Client: The target is a PqqD family protein from Sphingomonas sp., possibly just one domain of it: MPLLGRPGTTREGRNRMLALSSRVVRAHEPLSTEVHGETIMMDSQLGRYVNLDGVATAIWRELAEPIDVATLCDRLQARYAGDSETIRRDVLAFAAQLIENGLVRELD

The starting binder is a nanobody: QVQLVESGGGLVQPGGSLRLSCAASGIGFIFSRHGWYRQAPGKQRELVARSGLLEQPGYADSVKGRFTISRDNDKSTVYLQMNSLKPEDTAVYYCNIFQLIGFEQGEGDSWGQGTQVTVSS

Modelled complex:
């Protein structure tokens, strides 16, 4: 069994393979506040503070309800300069990081 | 707990090129903003280049067209490509990464110790 002890063969490894068709949503609702378009939240389940800048806050707002990554990218492209490929790559990478850190979950 | 290590500085002649690297390490690393600042002796630290998630890079007027900021998310590394270097670019260069998750309020902003760039004939 060559896969024993390999990182990425778990459920976490599957989360790193997000696609534009993947549906994502906040994993839970931490106590939070917005100040000047940035978000400060206390996530008691993580035992951490989370500080979201303006772009990260905009993404977090969109994740209040389930959304596929392609639709999320389209909404962000309407607000931010950048080519479609860069936005897709960045959003996929950022969403995967949020899932890895327990802030976002992937739906079936 | 994020540690940032800058490298790639050194002595170079005017017109030369250098590529600075800033490698990040730490548990739970996420970043949405990153940048390069510089500080010449006797001067205040100034912004050189910055970028972030979904943002186009921004540059100080003095370096536009000569410097390029980039990143490699797989390596958790930020770069500054510096071309057509001038003596006025001589400074200690610092990287800055804003990490979204921390254990204390304000822990998301991380700075390296700096790398010296000297441009001299």
């Amino acid at each position: 069994m060559p896969l024993l002890g390999r990182p990425g063969t778990t459920r976490e490894g599957r989360n790193r393979m997000l696609a534009l068709s993947s549906r994502v949503v906040r994993a839970h609702e931490p106590l939070s506040t917005e100040v000047h378009g940035e978000t400060i939240m206390m996530d008691s389940q993580l035992g951490r503070y989370v500080n979201l800048d303006g772009v990260a806050t905009a993404i977090w707002r969109e994740l209040a309800e389930p959304i596929d990554v392609a639709t999320l990218c389209d909404r962000l492209q309407a607000r931010y300069a950048g080519d479609s490929e860069t936005i897709r790559r960045d959003v996929l990478a950022f969403a995967a990081q949020l899932i890895e850190n327990g802030l976002v979950r992937e739906l079936d | 707990q994020v540690q940032l290590v800058e490298s790639g500085g050194g002595l170079v002649q005017p017109g030369g090129s250098l590529r600075l690297s800033c490698a990040a390490s730490g548990i739970g690393f996420i970043f949405s903003r990153h940048g390069w600042y510089r500080q010449a002796p006797g001067k205040q630290r100034e912004l050189v280049a910055r970028s972030g998630l979904l943002e186009q890079p921004g540059y100080a007027d003095s370096v536009k067209g000569r410097f390029t900021i980039s990143r490699d998310n797989d390596k958790s590394t930020v770069y500054l490509q510096m071309n057509s270097l001038k003596p006025e670019d001589t400074a200690v260069y610092y990287c800055n990464i804003f990490q979204l998750i921390g254990f204390e309020q304000g822990e998301g902003d991380s700075w390296g110790q700096g790398t010296q760039v000297t441009v001299s004939s």

Where is the site?

Consultant: It spans a helical face, including target V55, D90, F94 and Q97, and a strand around target Y49 and N51. Numbering is sequential along each chain, with no antibody scheme. All structures and effects here are predictions, not measurements.

Client: Binder Q99, in CDR3, has no consistent target contact. Does Q99->P improve complementarity?

Consultant: No, predicted binding worsens, and no reliable pose emerges. Proline may distort the neighboring backbone that pairs with the target strand.

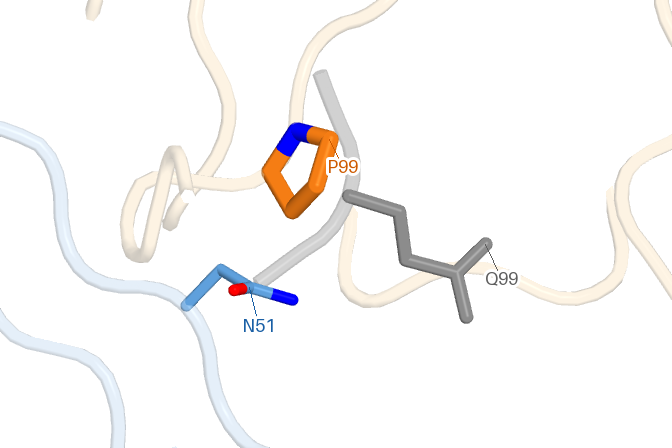
Q99->P on the parent's pose near target N51, with the old side chain gray, the new orange and the target blue. These views use one predicted model apiece and draw its polar contacts as dashes; the text goes by what most predictions agree on, which may be fewer bonds.

Client: G108, in CDR3, also lacks a stable contact. Would G108->R loosen the grip?

Consultant: No, the predicted grip stays about the same, so the start remains the parent sequence. Arginine only grazes target N51, L52 and D53, apparently finding no firm partner.

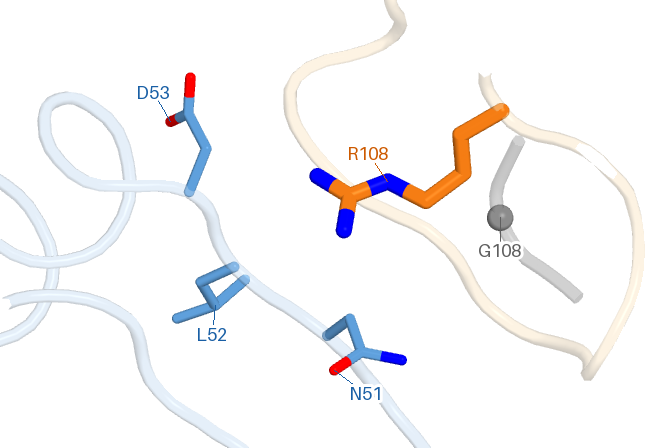
G108->R beside target N51, L52 and D53.

Client: G28, in CDR1, brushes target R48 and N101. Which way does affinity move with G28->S?

Consultant: Downward, in the prediction. With no trustworthy pose, the cause is unclear.

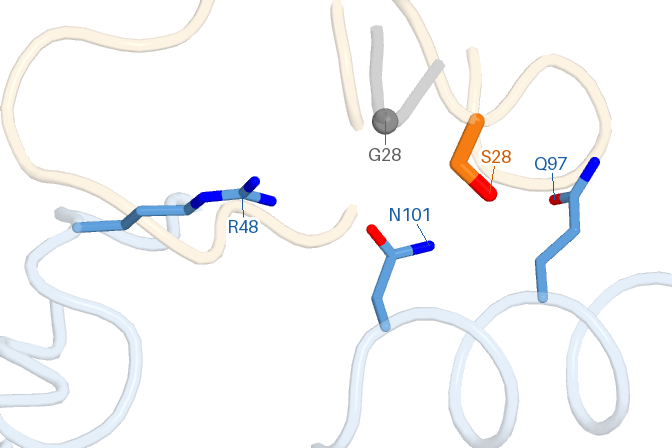
G28->S on the parent's pose, with target R48, Q97 and N101.

Client: Besides that glycine, CDR3's G102 pairs backbones with target Y49, and Q105 rests against it. Is G28->N/G102->T/Q105->D an improvement or a regression?

Consultant: A predicted improvement, and the new parent sequence. The pose shifts: N28 hydrogen-bonds to target Q97, T102 pairs with target N51, and D105 has no lasting contact. Binder F31 gains target Q97 and L98, and binder L54 pairs backbones with target G82. The altered strand pairing may seat the loops better, but no single mutation can take credit.

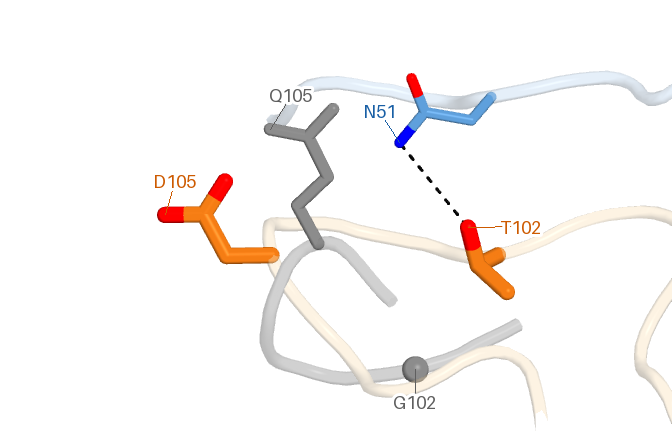
G102->T/Q105->D near target N51, with the old binder laid onto the new pose.

Client: In CDR1, I30 touches target A93, F94 and Q97, and F31 touches target F94, Q97, L98 and N101. CDR3's F103 meets target V50 and N101. Is I30->A/F31->L/F103->V tighter or looser?

Consultant: Looser, as modelled. A30 loses contact, L31 covers target A93, F94 and Q97, and V103 meets target R48. All three side chains shrink, probably burying less surface.

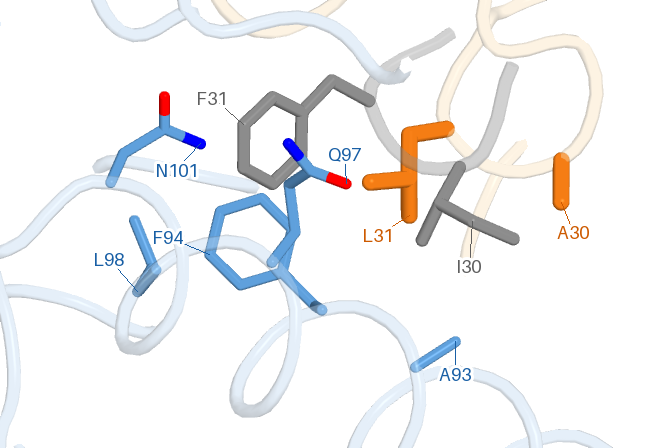
I30->A/F31->L with target A93, F94, Q97, L98 and N101.

Client: Does F31->Y alone, at that same helical patch, lose or gain affinity?

Consultant: It loses predicted affinity. Tyrosine hydrogen-bonds to target A93's backbone but leaves target L98 and N101, while binder N28 and I30 lose target Q97. The hydroxyl seems to draw the ring out of its seat.

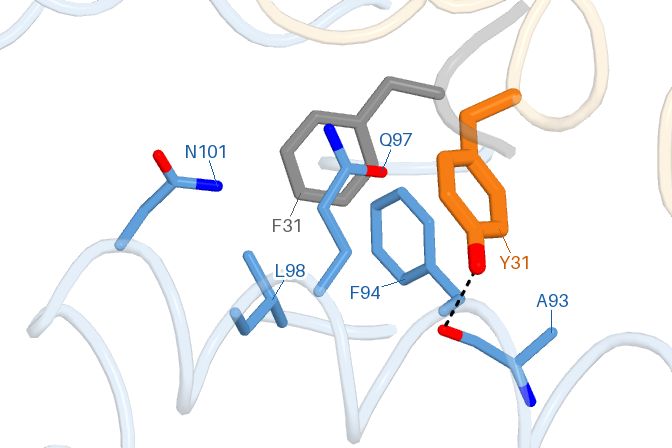
F31->Y with target A93, F94, Q97, L98 and N101.

Client: E104, in CDR3, pairs backbones with target Y49. Does E104->M improve the fit?

Consultant: No, computed binding worsens. The pairing survives, but methionine adds no packing and binder I30 loses target F94. Perhaps this flexible side chain fails to settle.

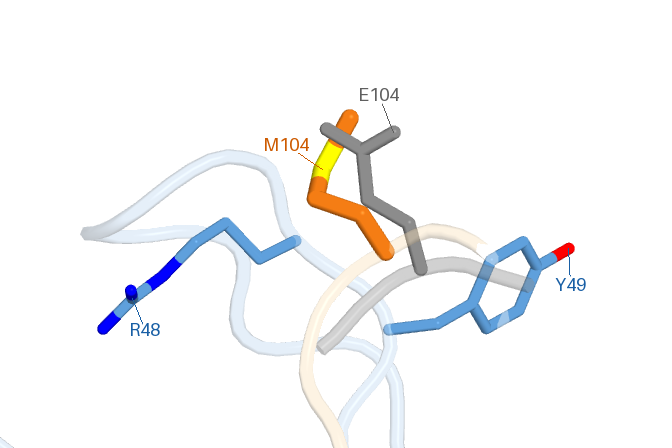
E104->M beside target R48 and Y49.

Client: L100, in CDR3, lies against target D53 and bonds to its backbone. Would L100->W lose grip?

Consultant: Yes, its grip is expected to loosen. Tryptophan keeps the same contacts, so they don't explain the loss.

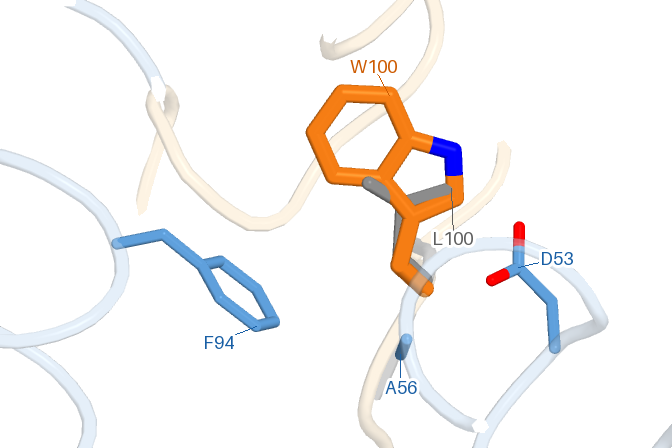
L100->W with target D53, A56 and F94.

Client: G108 still has no regular partner in this parent sequence. Which way does G108->R move affinity now?

Consultant: Upward, by prediction, and it joins the parent sequence. R108 forms a salt bridge with target E38 and a hydrogen bond to target N51's backbone. The shifted pose probably brings the acid within reach of a previously neutral mutation.

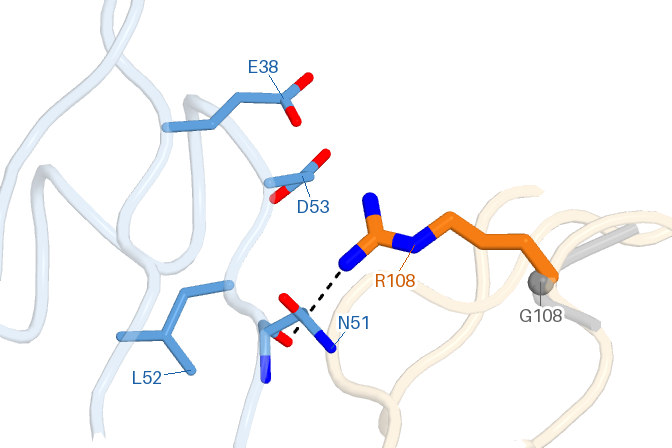
G108->R with target E38, N51, L52 and D53.

Client: E55, in CDR2, skims target V55, Y80 and G82. Is E55->S an advance or a step back?

Consultant: Neither; it is predicted to perform on par and isn't kept. Serine just brushes target G82 and T86, suggesting a peripheral position.

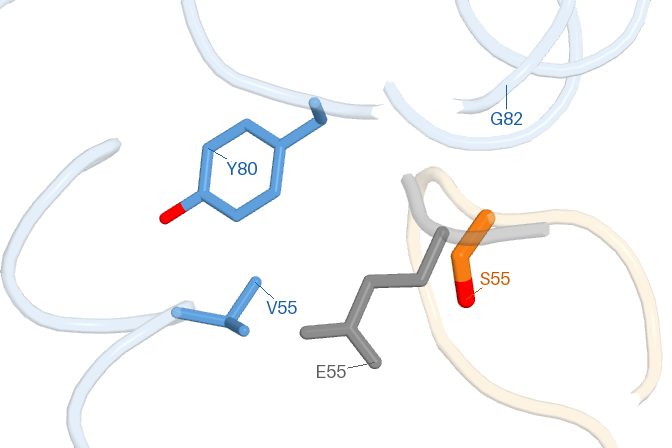
E55->S near target V55, Y80 and G82.

Client: CDR2's L53 sits on target V55, D90 and F94, and CDR3's I101 on target L52, A56 and F94. With E55 still marginal, is L53->F/E55->S/I101->M tighter or looser?

Consultant: Looser, computationally. F53 adds target I59, S55 grazes target A81, and M101 trades target A56 and F94 for V50 and L98. CDR1 loses helix contacts. Since E55->S alone is neutral, the hydrophobic swaps are the likelier cause.

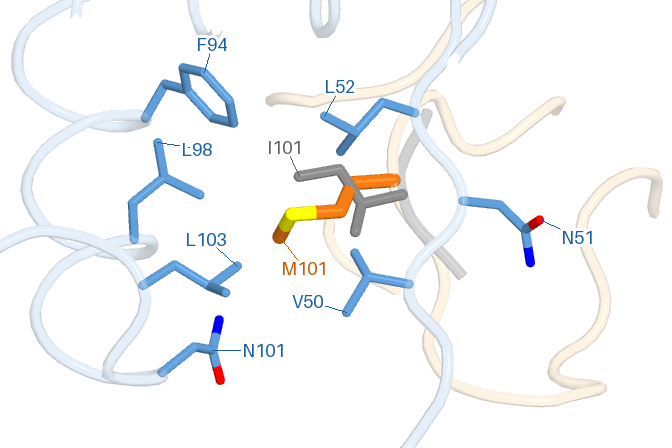
I101->M with target V50, N51, L52, F94, L98, N101 and L103.

Client: F31 covers target F94, Q97 and L98, T102 pairs with target N51, and F103 touches target R48, V50 and N101. Does F31->K/T102->I/F103->Y lose or gain affinity?

Consultant: It loses a great deal of predicted affinity, leaving no dependable pose. Lysine's charge on a hydrophobic patch is a plausible culprit, though it isn't isolated.

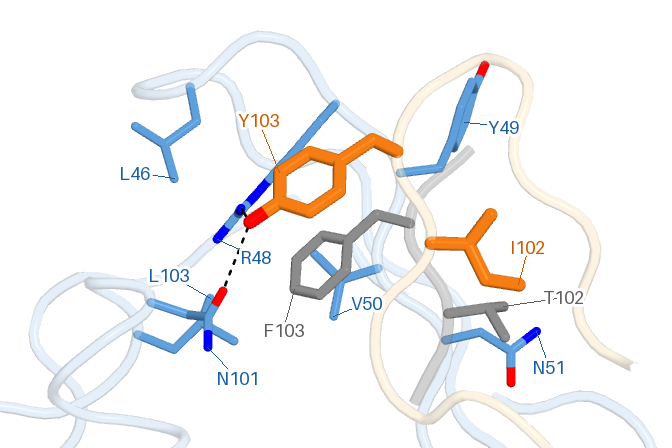
T102->I/F103->Y with target L46, R48, Y49, V50, N51, N101 and L103.

Client: Does L53->F by itself improve complementarity where leucine meets target V55, D90 and F94?

Consultant: No, modelled binding worsens. The ring reaches target I59, but binder I30 loses target F94 and Q97, and binder F31 loses target L98. The extra bulk may lever CDR1 away from the helix.

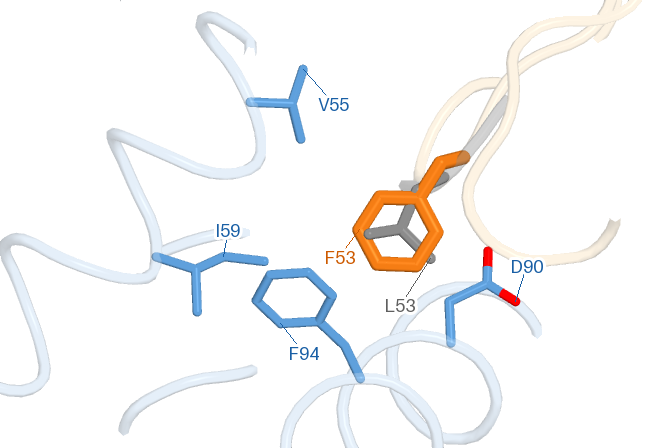
L53->F with target V55, I59, D90 and F94.

Client: E104 now touches target R48 as well as pairing with target Y49. Would E104->L lose grip?

Consultant: No, its predicted grip tightens, making it the parent sequence. Leucine keeps the pairing and nestles against target I40, Y49 and N51. Binder Q56 gains a bond to target D83's backbone and F103 reaches target L4, while N28 swaps its hydrogen bond to target Q97 for packing. Branched leucine may fit where methionine doesn't, although their parent sequences differ.

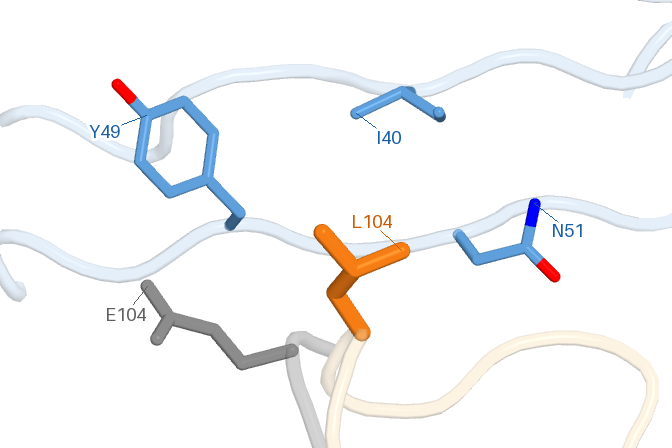
E104->L with target I40, Y49 and N51, the old binder laid onto the new pose.

Client: L53 still contacts target V55, D90 and F94. Which way does L53->F move affinity on this background?

Consultant: Downward, as computed. It again adds target I59, while binder N28 and I30 lose target Q97 and F31 loses target L98. New contacts elsewhere apparently don't compensate for unsettling CDR1.

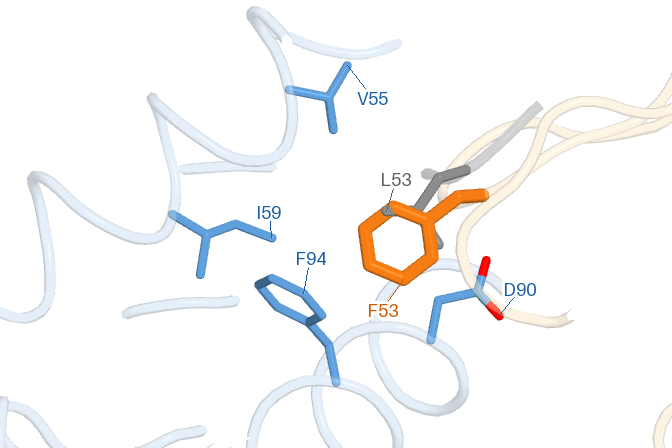
L53->F among target V55, I59, D90 and F94.

Client: I101 fits against target L4, L52, A56 and F94. Is I101->L an improvement or a regression?

Consultant: A large predicted regression. Leucine keeps target L4 and L52 and adds V50, but gives up A56 and F94, as methionine does. Binder N28, I30 and Q56 also lose contacts. Isoleucine's branch near the backbone probably suits this pocket.

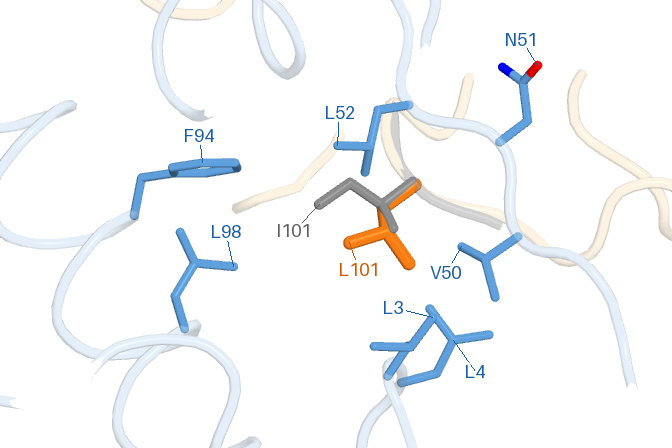
I101->L with target L3, L4, V50, N51, L52, F94 and L98.

Client: Which design is best overall?

Consultant: The one carrying G28->N/G102->T/E104->L/Q105->D/G108->R. It is predicted to bind far better than the start, with moderate confidence in its interface: QVQLVESGGGLVQPGGSLRLSCAASGINFIFSRHGWYRQAPGKQRELVARSGLLEQPGYADSVKGRFTISRDNDKSTVYLQMNSLKPEDTAVYYCNIFQLITFLDGERDSWGQGTQVTVSS

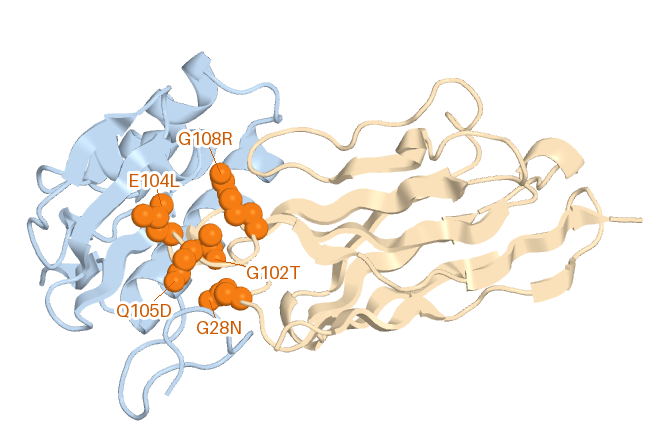
The final complex, target pale blue and binder pale orange, with changed side chains as orange spheres.

Client: What does this target want from a binder?

Consultant: The predictions favor closely fitted hydrophobic side chains around target F94: isoleucine at binder 30 and 101, phenylalanine at 31 and leucine at 53. Along the target's Y49 to D53 stretch, they favor backbone pairing through binder L100, T102 and L104, with leucine at 104 covering target I40 and arginine at 108 reaching target E38. Binder L54 and F103 add packing, and binder R33 and R71 form salt bridges with target D53 and D90, though none of these four is tested alone.

They disfavor proline at binder 99, serine at 28, tyrosine at 31, larger aromatics at 53 or 100, leucine at 101 and methionine at 104. Above all, they argue against buying a new contact at the cost of CDR1's hold on the target helix.